The target is an antibiotic biosynthesis monooxygenase from Bacillales: MHIIHAHIHVKEEKRDAFLEEVKPLITGSQAEEGNITYRLYEDTEAPNQFVMLEEWVDQKAIDIHNETEHFKNFGKKAKDYFKQAPEVKVFAVTEQ

The starting binder is a nanobody, numbered sequentially along its chain: EVQLVESGGGLVQAGGSLRLSCVASGITLSYLQLAWYRQPPGNERDWVATILYEFTYYADSVKGRFTVSRDNAKNTLYLQMNSLEPEDTATYYCWDHQNDIWGQGTLVTVSS

Co-folded model of the target and the binder:
């Protein structure tokens, strides 16, 4: 199983647009066969700082996800919403 | 052992161009988040550019002048710097976000 934390810093004036545009990404990602979890959280002490918590069955599932239209479409639009690049870490974990 | 080694720094006149390279060993760059930072003399490190999969991101101060890219066959990250200004004078570092590994840096000096 692979876990991804994608930290996202959104411009204050772009918050509503980001939250609207991220919905197709979330819905599409949750529909992928290899997806276990795909959810957006916001830091309660830091408005407009988000993390996408992702869980995937394996690296192949992540590679497929990165080629999807919902991922690519979001990535093209998202550059305008972010204060900085997303900060992404991937963890390979041993299942119980 | 994982290492990042920058090269390509030097002295260049304002308006000039320079290409920096960051060669990785012990890791594969093709799917990692990689970044360029710079540290002007007497200042903190500032973010310059990031590459994540096929997406590239730039600080406003360098947008339109700098291009980050990677060559997976050479396991190398590049920073193409055009229209250089004296304010671009700094030590430039590459950074592997996943492993929190920095290179040793390469000095860029832009003269008027």
């Amino acid at each position: 199983m692979h876990i991804i934390h994608a930290h996202i810093h959104v411009k204050e004036e772009k918050r509503d647009a980001f939250l609207e545009e991220v919905k197709p990404l979330i819905t599409g990602s949750q529909a992928e066969e290899g997806n276990i979890t795909y959810r957006l959280y916001e830091d309660t002490e830091a408005p407009n700082q988000f993390v996408m918590l992702e869980e995937w069955v394996d690296q192949k599932a992540i590679d497929i996800h990165n080629e999807t239209e919902h991922f690519k479409n979001f990535g093209k639009k998202a550059k305008d919403y972010f204060k900085q690049a997303p900060e992404v870490k991937v963890f390979a974990v041993t299942e119980q | 052992e994982v290492q990042l080694v920058e090269s390509g720094g030097g002295l260049v006149q304002a308006g000039g161009s320079l290409r920096l390279s960051c060669v990785a060993s012990g890791i594969t760059l093709s799917y990692l988040q990689l970044a360029w930072y710079r540290q002007p003399p007497g200042n903190e490190r500032d973010w310059v550019a990031t590459i994540l999969y096929e997406f590239t991101y730039y600080a406003d101060s360098v947008k339109g002048r700098f291009t980050v890219s990677r060559d997976n066959a050479k396991n190398t990250l590049y920073l193409q710097m055009n229209s250089l200004e004296p304010e671009d004078t700094a030590t430039y570092y590459c950074w592997d976000h996943q492993n929190d590994i920095w290179g040793q840096g390469t000095l860029v000096t832009v003269s008027s």

Every structure and outcome here is a computer prediction, and none has been confirmed by experiment.

When you put Thr56Ile into the binder, predicted affinity for the target falls sharply. Thr56, in the CDR2 loop, only grazes the target's Lys79, and with isoleucine there the binder has no reliable placement. So slight a contact doesn't explain so large a loss, and the starting sequence remains our working design.

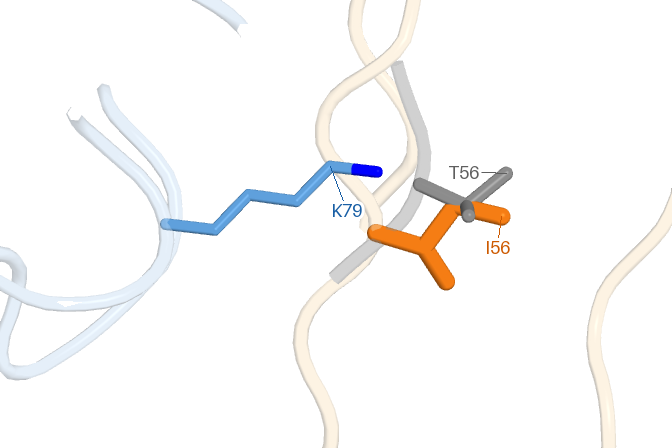
Thr56Ile beside target Lys79, with the old side chain in gray, the new one in orange and the target in blue. Dashes in these pictures mark polar contacts in a single prediction; the description keeps to bonds found in a majority of the models.

Next come Glu54Asp and Tyr57Trp together in CDR2, predicted to bind more loosely than the working design. Glu54 brushes the target's Lys72, while Tyr57 lies against its Lys79, Phe82, Ala85 and Pro86. The variant's position is uncertain. Tryptophan may be too bulky here, but this pair alone can't tell us which replacement is responsible.

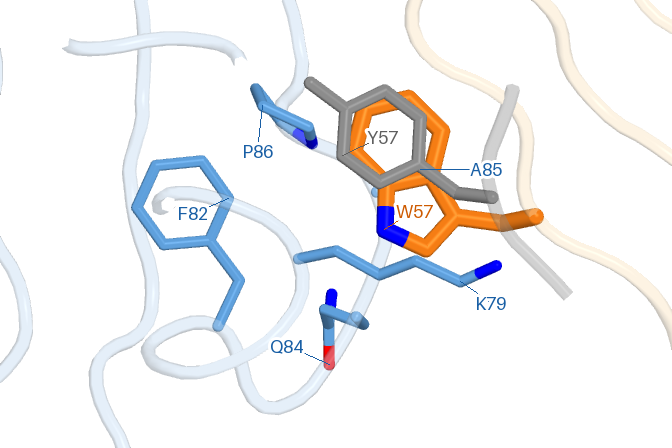
Tyr57Trp among target Lys79, Phe82, Gln84, Ala85 and Pro86.

The variant Leu52Met gives a loss of predicted affinity. Leu52, in CDR2, rests on the target's Pro86 and Val88, and no dependable arrangement emerges with methionine. Both side chains are hydrophobic, so this patch may prefer leucine's branched shape to a longer, more flexible chain.

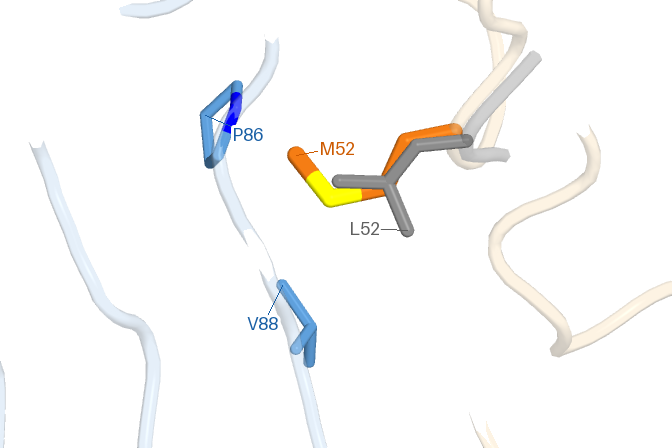
Leu52Met beside target Pro86 and Val88.

Put Phe55Gly into the binder, and expected affinity drops steeply. This CDR2 ring lies along a target helix, against Phe71, Gly75 and Lys79. Glycine removes the side chain and loosens the backbone, either of which could be why the variant can't be placed with confidence.

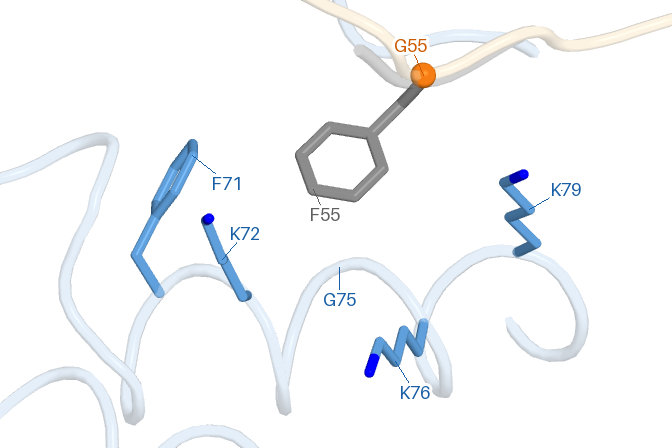
Phe55Gly laid onto the earlier design's pose, near target Phe71, Gly75 and Lys79.

Now take Glu54Asp alone, whose predicted binding is about level with the working design. The light touch on target Lys72 gives way to an aspartate near the target's Glu67, a like charge. We keep glutamate, but the result points to tryptophan as the likely problem in the earlier pair.

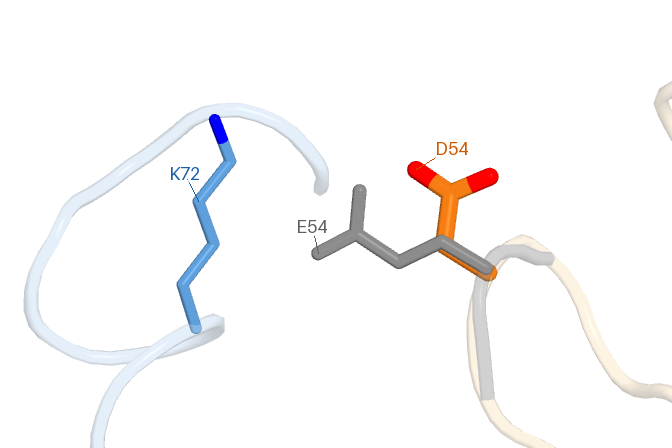
Glu54Asp beside target Lys72.

The variant Leu52Thr brings a large loss of predicted affinity. Threonine is shorter and more polar than leucine, and presumably covers the target's Pro86 and Val88 poorly, though the new contacts are unresolved. Taken with methionine, it suggests that both shape and hydrophobicity matter here.

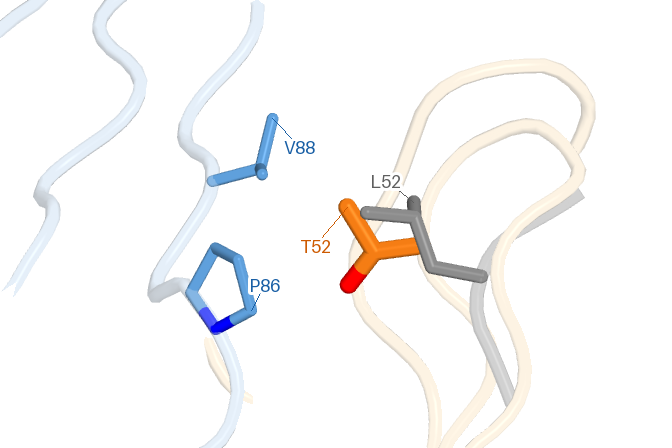
Leu52Thr beside target Pro86 and Val88.

When you introduce Glu54Asn, computed affinity falls. Where glutamate skims the target's Lys72, asparagine makes no lasting contact. Elsewhere, binder Tyr31 meets target Gln59, and binder Tyr57 loses target Phe82. Since the similarly sized aspartate is tolerated, losing the charge may matter, but so may these wider shifts.

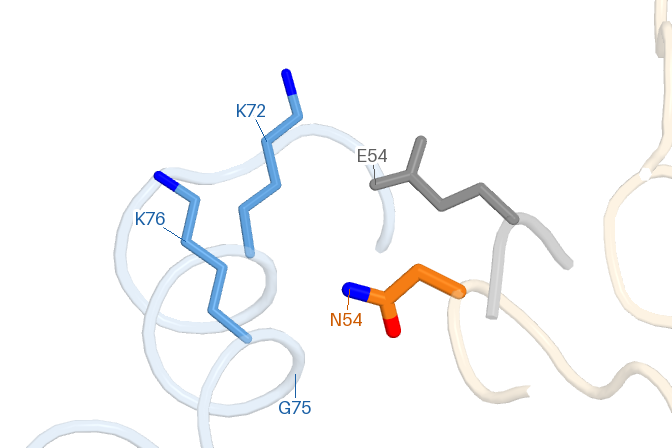
Glu54Asn near target Lys72, Gly75 and Lys76.

Consider Tyr53Ile with Tyr57Asn, expected to bind far more loosely than the working design. In CDR2, Tyr53 leans on the target's Asn66 and Phe71, and Tyr57 on the patch around its Phe82. The variant finds no convincing position. Two broad rings are gone at once, and we can't divide the cost between them.

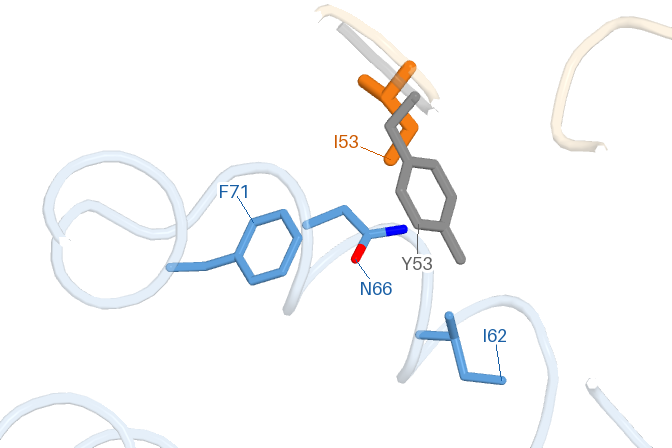
Tyr53Ile laid onto the earlier design's pose, near target Ile62, Asn66 and Phe71.

For the variant Tyr57Met, the prediction is a large loss of affinity. Tyrosine spans the target's Lys79, Phe82, Ala85 and Pro86, whereas methionine leaves the complex poorly defined. Being hydrophobic is apparently not enough, and the flat, rigid ring may be what fits.

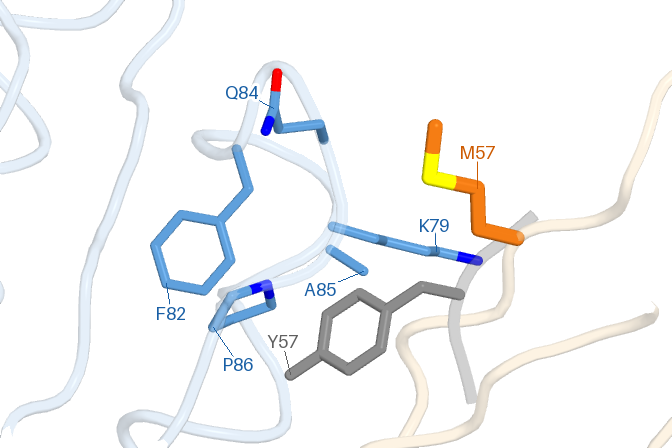
Tyr57Met among target Lys79, Phe82, Gln84, Ala85 and Pro86.

When you put Phe55Tyr into the binder, modelled affinity declines. The replacement adds just a hydroxyl to the ring that meets target Phe71, Gly75 and Lys79, yet the placement becomes unreliable. Perhaps the helix offers that polar group neither room nor a hydrogen-bond partner.

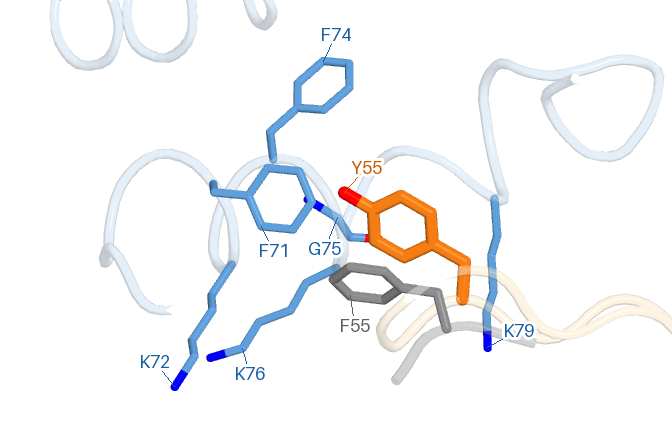
Phe55Tyr near target Phe71, Phe74, Gly75 and Lys79.

Take Tyr57Gln, predicted to be much looser than the working design. Glutamine can form hydrogen bonds, but it has no aromatic face to lay against the target's Phe82 and Pro86. There are no trustworthy new contacts to inspect, though the result again suggests a need for tyrosine's shape.

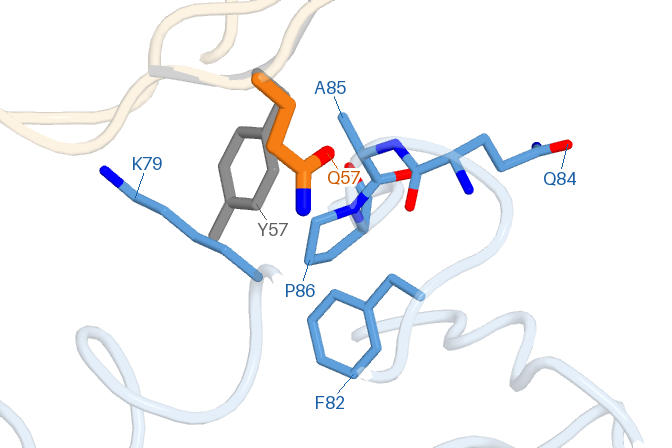
Tyr57Gln laid onto the earlier design's pose, near target Lys79, Phe82, Ala85 and Pro86.

The variant combining Thr50Ile and Thr56Glu gives a large gain in predicted affinity and becomes the working design. In CDR2, Thr50 touches target Ala85, while the more hydrophobic isoleucine sits on target Pro86. Glu56 gives up threonine's faint contact with target Lys79 and has no steady partner.

The surroundings shift too. Binder Leu32 gains target Val88, binder Phe55 gains target Lys72, and binder Glu54 approaches the like-charged target Glu67. Meanwhile, binder Tyr57 leaves the target's Ala85 and Pro86. Better nonpolar packing could explain the gain, as could an added negative charge near a lysine-rich helix, but neither replacement is tested alone.

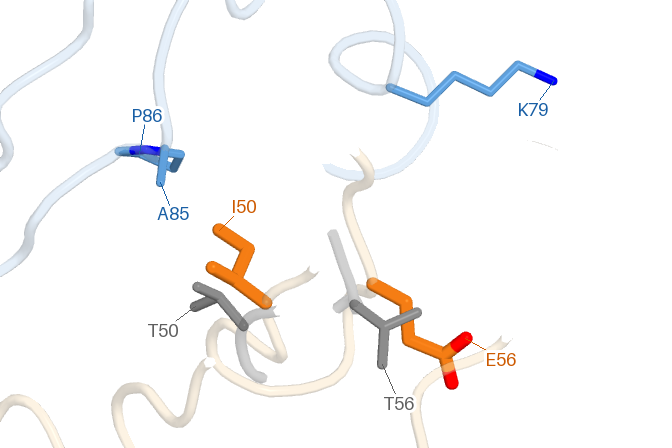
Thr50Ile and Thr56Glu near target Lys79, Ala85 and Pro86.

Put Tyr57Val into this new working design, and predicted affinity plunges. Tyrosine now hydrogen-bonds to the backbone of target Gly75 and nestles against the target's Ala78, Lys79 and Phe82. Valine has neither the reach nor the hydroxyl, which probably accounts for the lack of a well-defined complex.

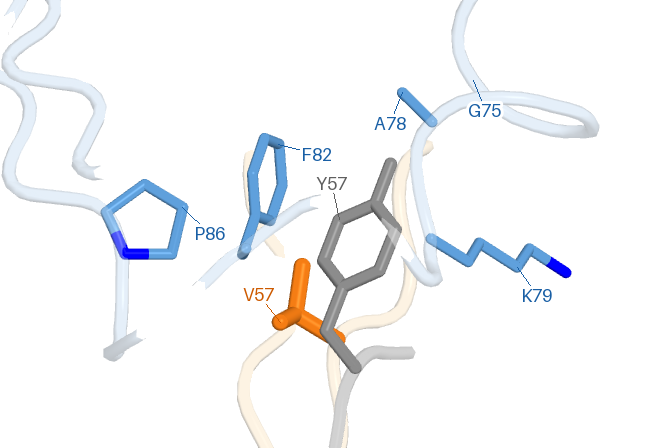
Tyr57Val among target Gly75, Ala78, Lys79 and Phe82.

Turn to Leu32Val in CDR1, where predicted binding is essentially indistinguishable from the working design. Leucine reaches the target's Val88 and Val90, while the shorter valine holds no steady contact, and binder Trp47 picks up target Lys83. Either leucine's contacts contribute little or the new one compensates. Leu32 stays.

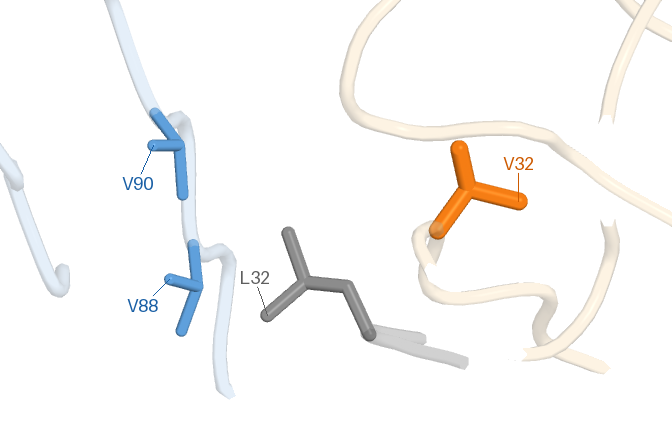
Leu32Val beside target Val88 and Val90.

The variant Leu34Ile yields a gain in predicted affinity and is carried forward. Neither side chain at this CDR1 position keeps contact with the target, so the effect is presumably indirect, perhaps through the nanobody's internal packing. Framework Trp47 gains the target's Phe82 and Lys83. Binder Gln33 trades hydrogen bonds to the backbone of target Pro86 and Val88 for packing against that valine, which binder Leu32 lets go. These exchanges don't clearly explain the gain.

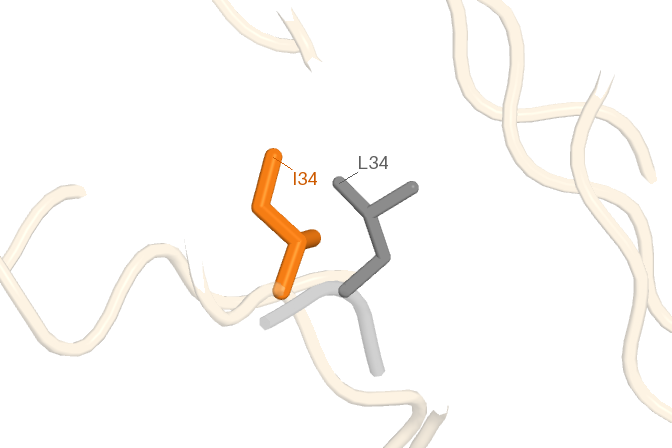
Leu34Ile, with no target residue close enough to be drawn.

When you put Glu54Gln into the binder, expected affinity holds. By now Glu54 forms a salt bridge with target Lys72 but also sits near the negative target Glu67. Glutamine gives up both the attraction and the repulsion, and hydrogen-bonds to the backbone of target Asn66. Amid other small shifts, these effects may cancel, so a charge here seems dispensable. The working design retains glutamate.

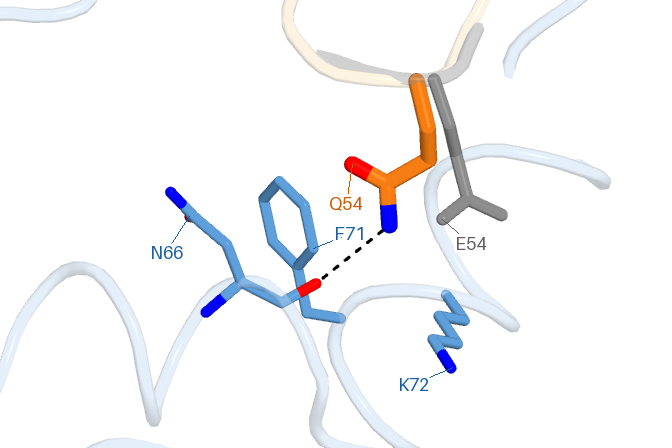
Glu54Gln near target Asn66, Phe71 and Lys72.

Now consider Trp95Arg in CDR3, predicted to bind more tightly than the working design. Tryptophan simply rests against the target's Glu87, whereas arginine forms a salt bridge with it, plausibly a better match for an acidic side chain. Binder Trp47 also gains a hydrogen bond to the backbone of target Lys83 while losing target Phe82, and binder Leu52 regains target Val88. Arginine joins the working design.

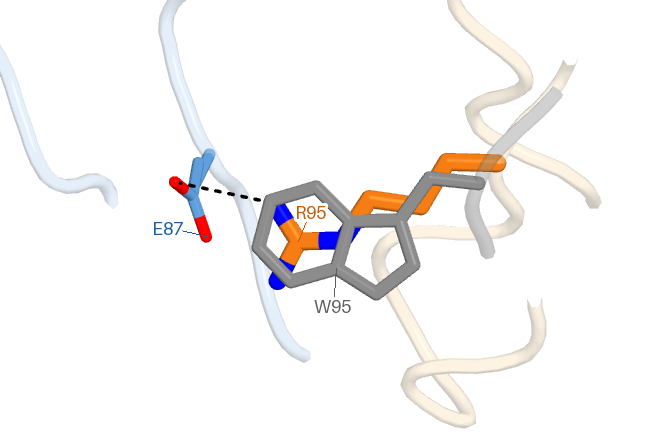
Trp95Arg beside target Glu87.

The variant with Phe55Pro and Tyr57Lys shows a large loss of predicted affinity. It removes one ring from the target's Lys72, Gly75 and Lys76, and another from its Ala78, Lys79 and Phe82, leaving no credible placement. Proline may distort the loop, and lysine may be repelled by the target's own lysines, but we can't separate those effects.

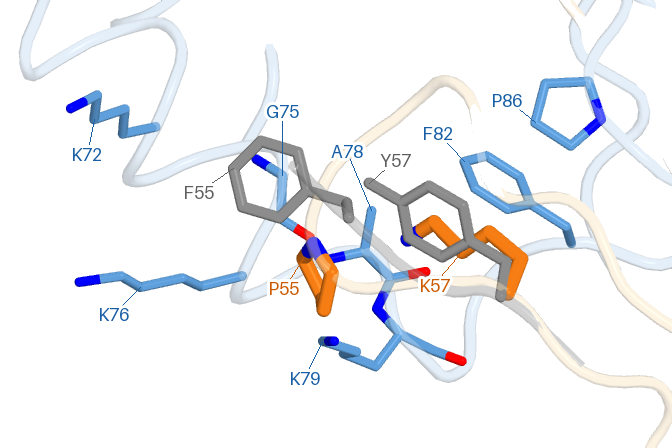
Phe55Pro and Tyr57Lys laid onto the earlier design's pose, near target Lys72, Gly75, Lys79 and Phe82.

The best design overall carries Leu34Ile, Thr50Ile, Thr56Glu and Trp95Arg. Its interface is confidently modelled, and it is predicted to bind far better than the start.

Here is its sequence: EVQLVESGGGLVQAGGSLRLSCVASGITLSYLQIAWYRQPPGNERDWVAIILYEFEYYADSVKGRFTVSRDNAKNTLYLQMNSLEPEDTATYYCRDHQNDIWGQGTLVTVSS

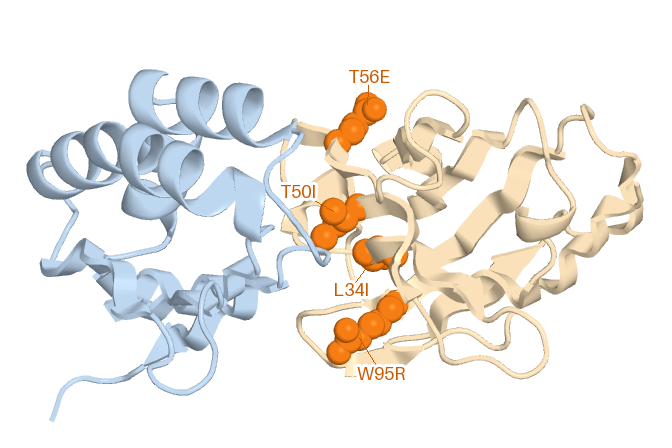
The whole final complex, with the target in pale blue, the binder in pale orange and the side chains that differ from the start as orange spheres.

So what does this target want from a binder? The predictions favor aromatic rings in CDR2 against its helical surface. Binder Phe55 lies over target Lys72, Gly75 and Lys76, and binder Tyr57 meets target Ala78, Lys79 and Phe82 while hydrogen-bonding to the helix backbone. Every variant that alters either ring fares worse. Binder Tyr53 covers target Asn66 and Phe71, though its contribution is never isolated.

Alongside the rings, the predictions favor branched hydrophobic side chains, with binder Ile50 finishing on target Ala85 and binder Leu52 on target Pro86 and Val88. Ile50 shares its credit with Glu56, whose backbone ends up hydrogen-bonded to target Lys79. They also favor arginine at binder position 95, opposite target Glu87, and isoleucine at 34, away from direct contact. The binder's Gln33, Trp47, His97 and Gln98 hydrogen-bond to the target's backbone, but no variant tests them.

There is some freedom in the binder, since position 32 accepts valine and position 54 accepts aspartate or glutamine in the designs where they are tried. The predictions argue against asparagine at 54, isoleucine at 56, and methionine or threonine at 52. Most consistently, they argue against disturbing the rings at 55 and 57, even by swapping in another aromatic.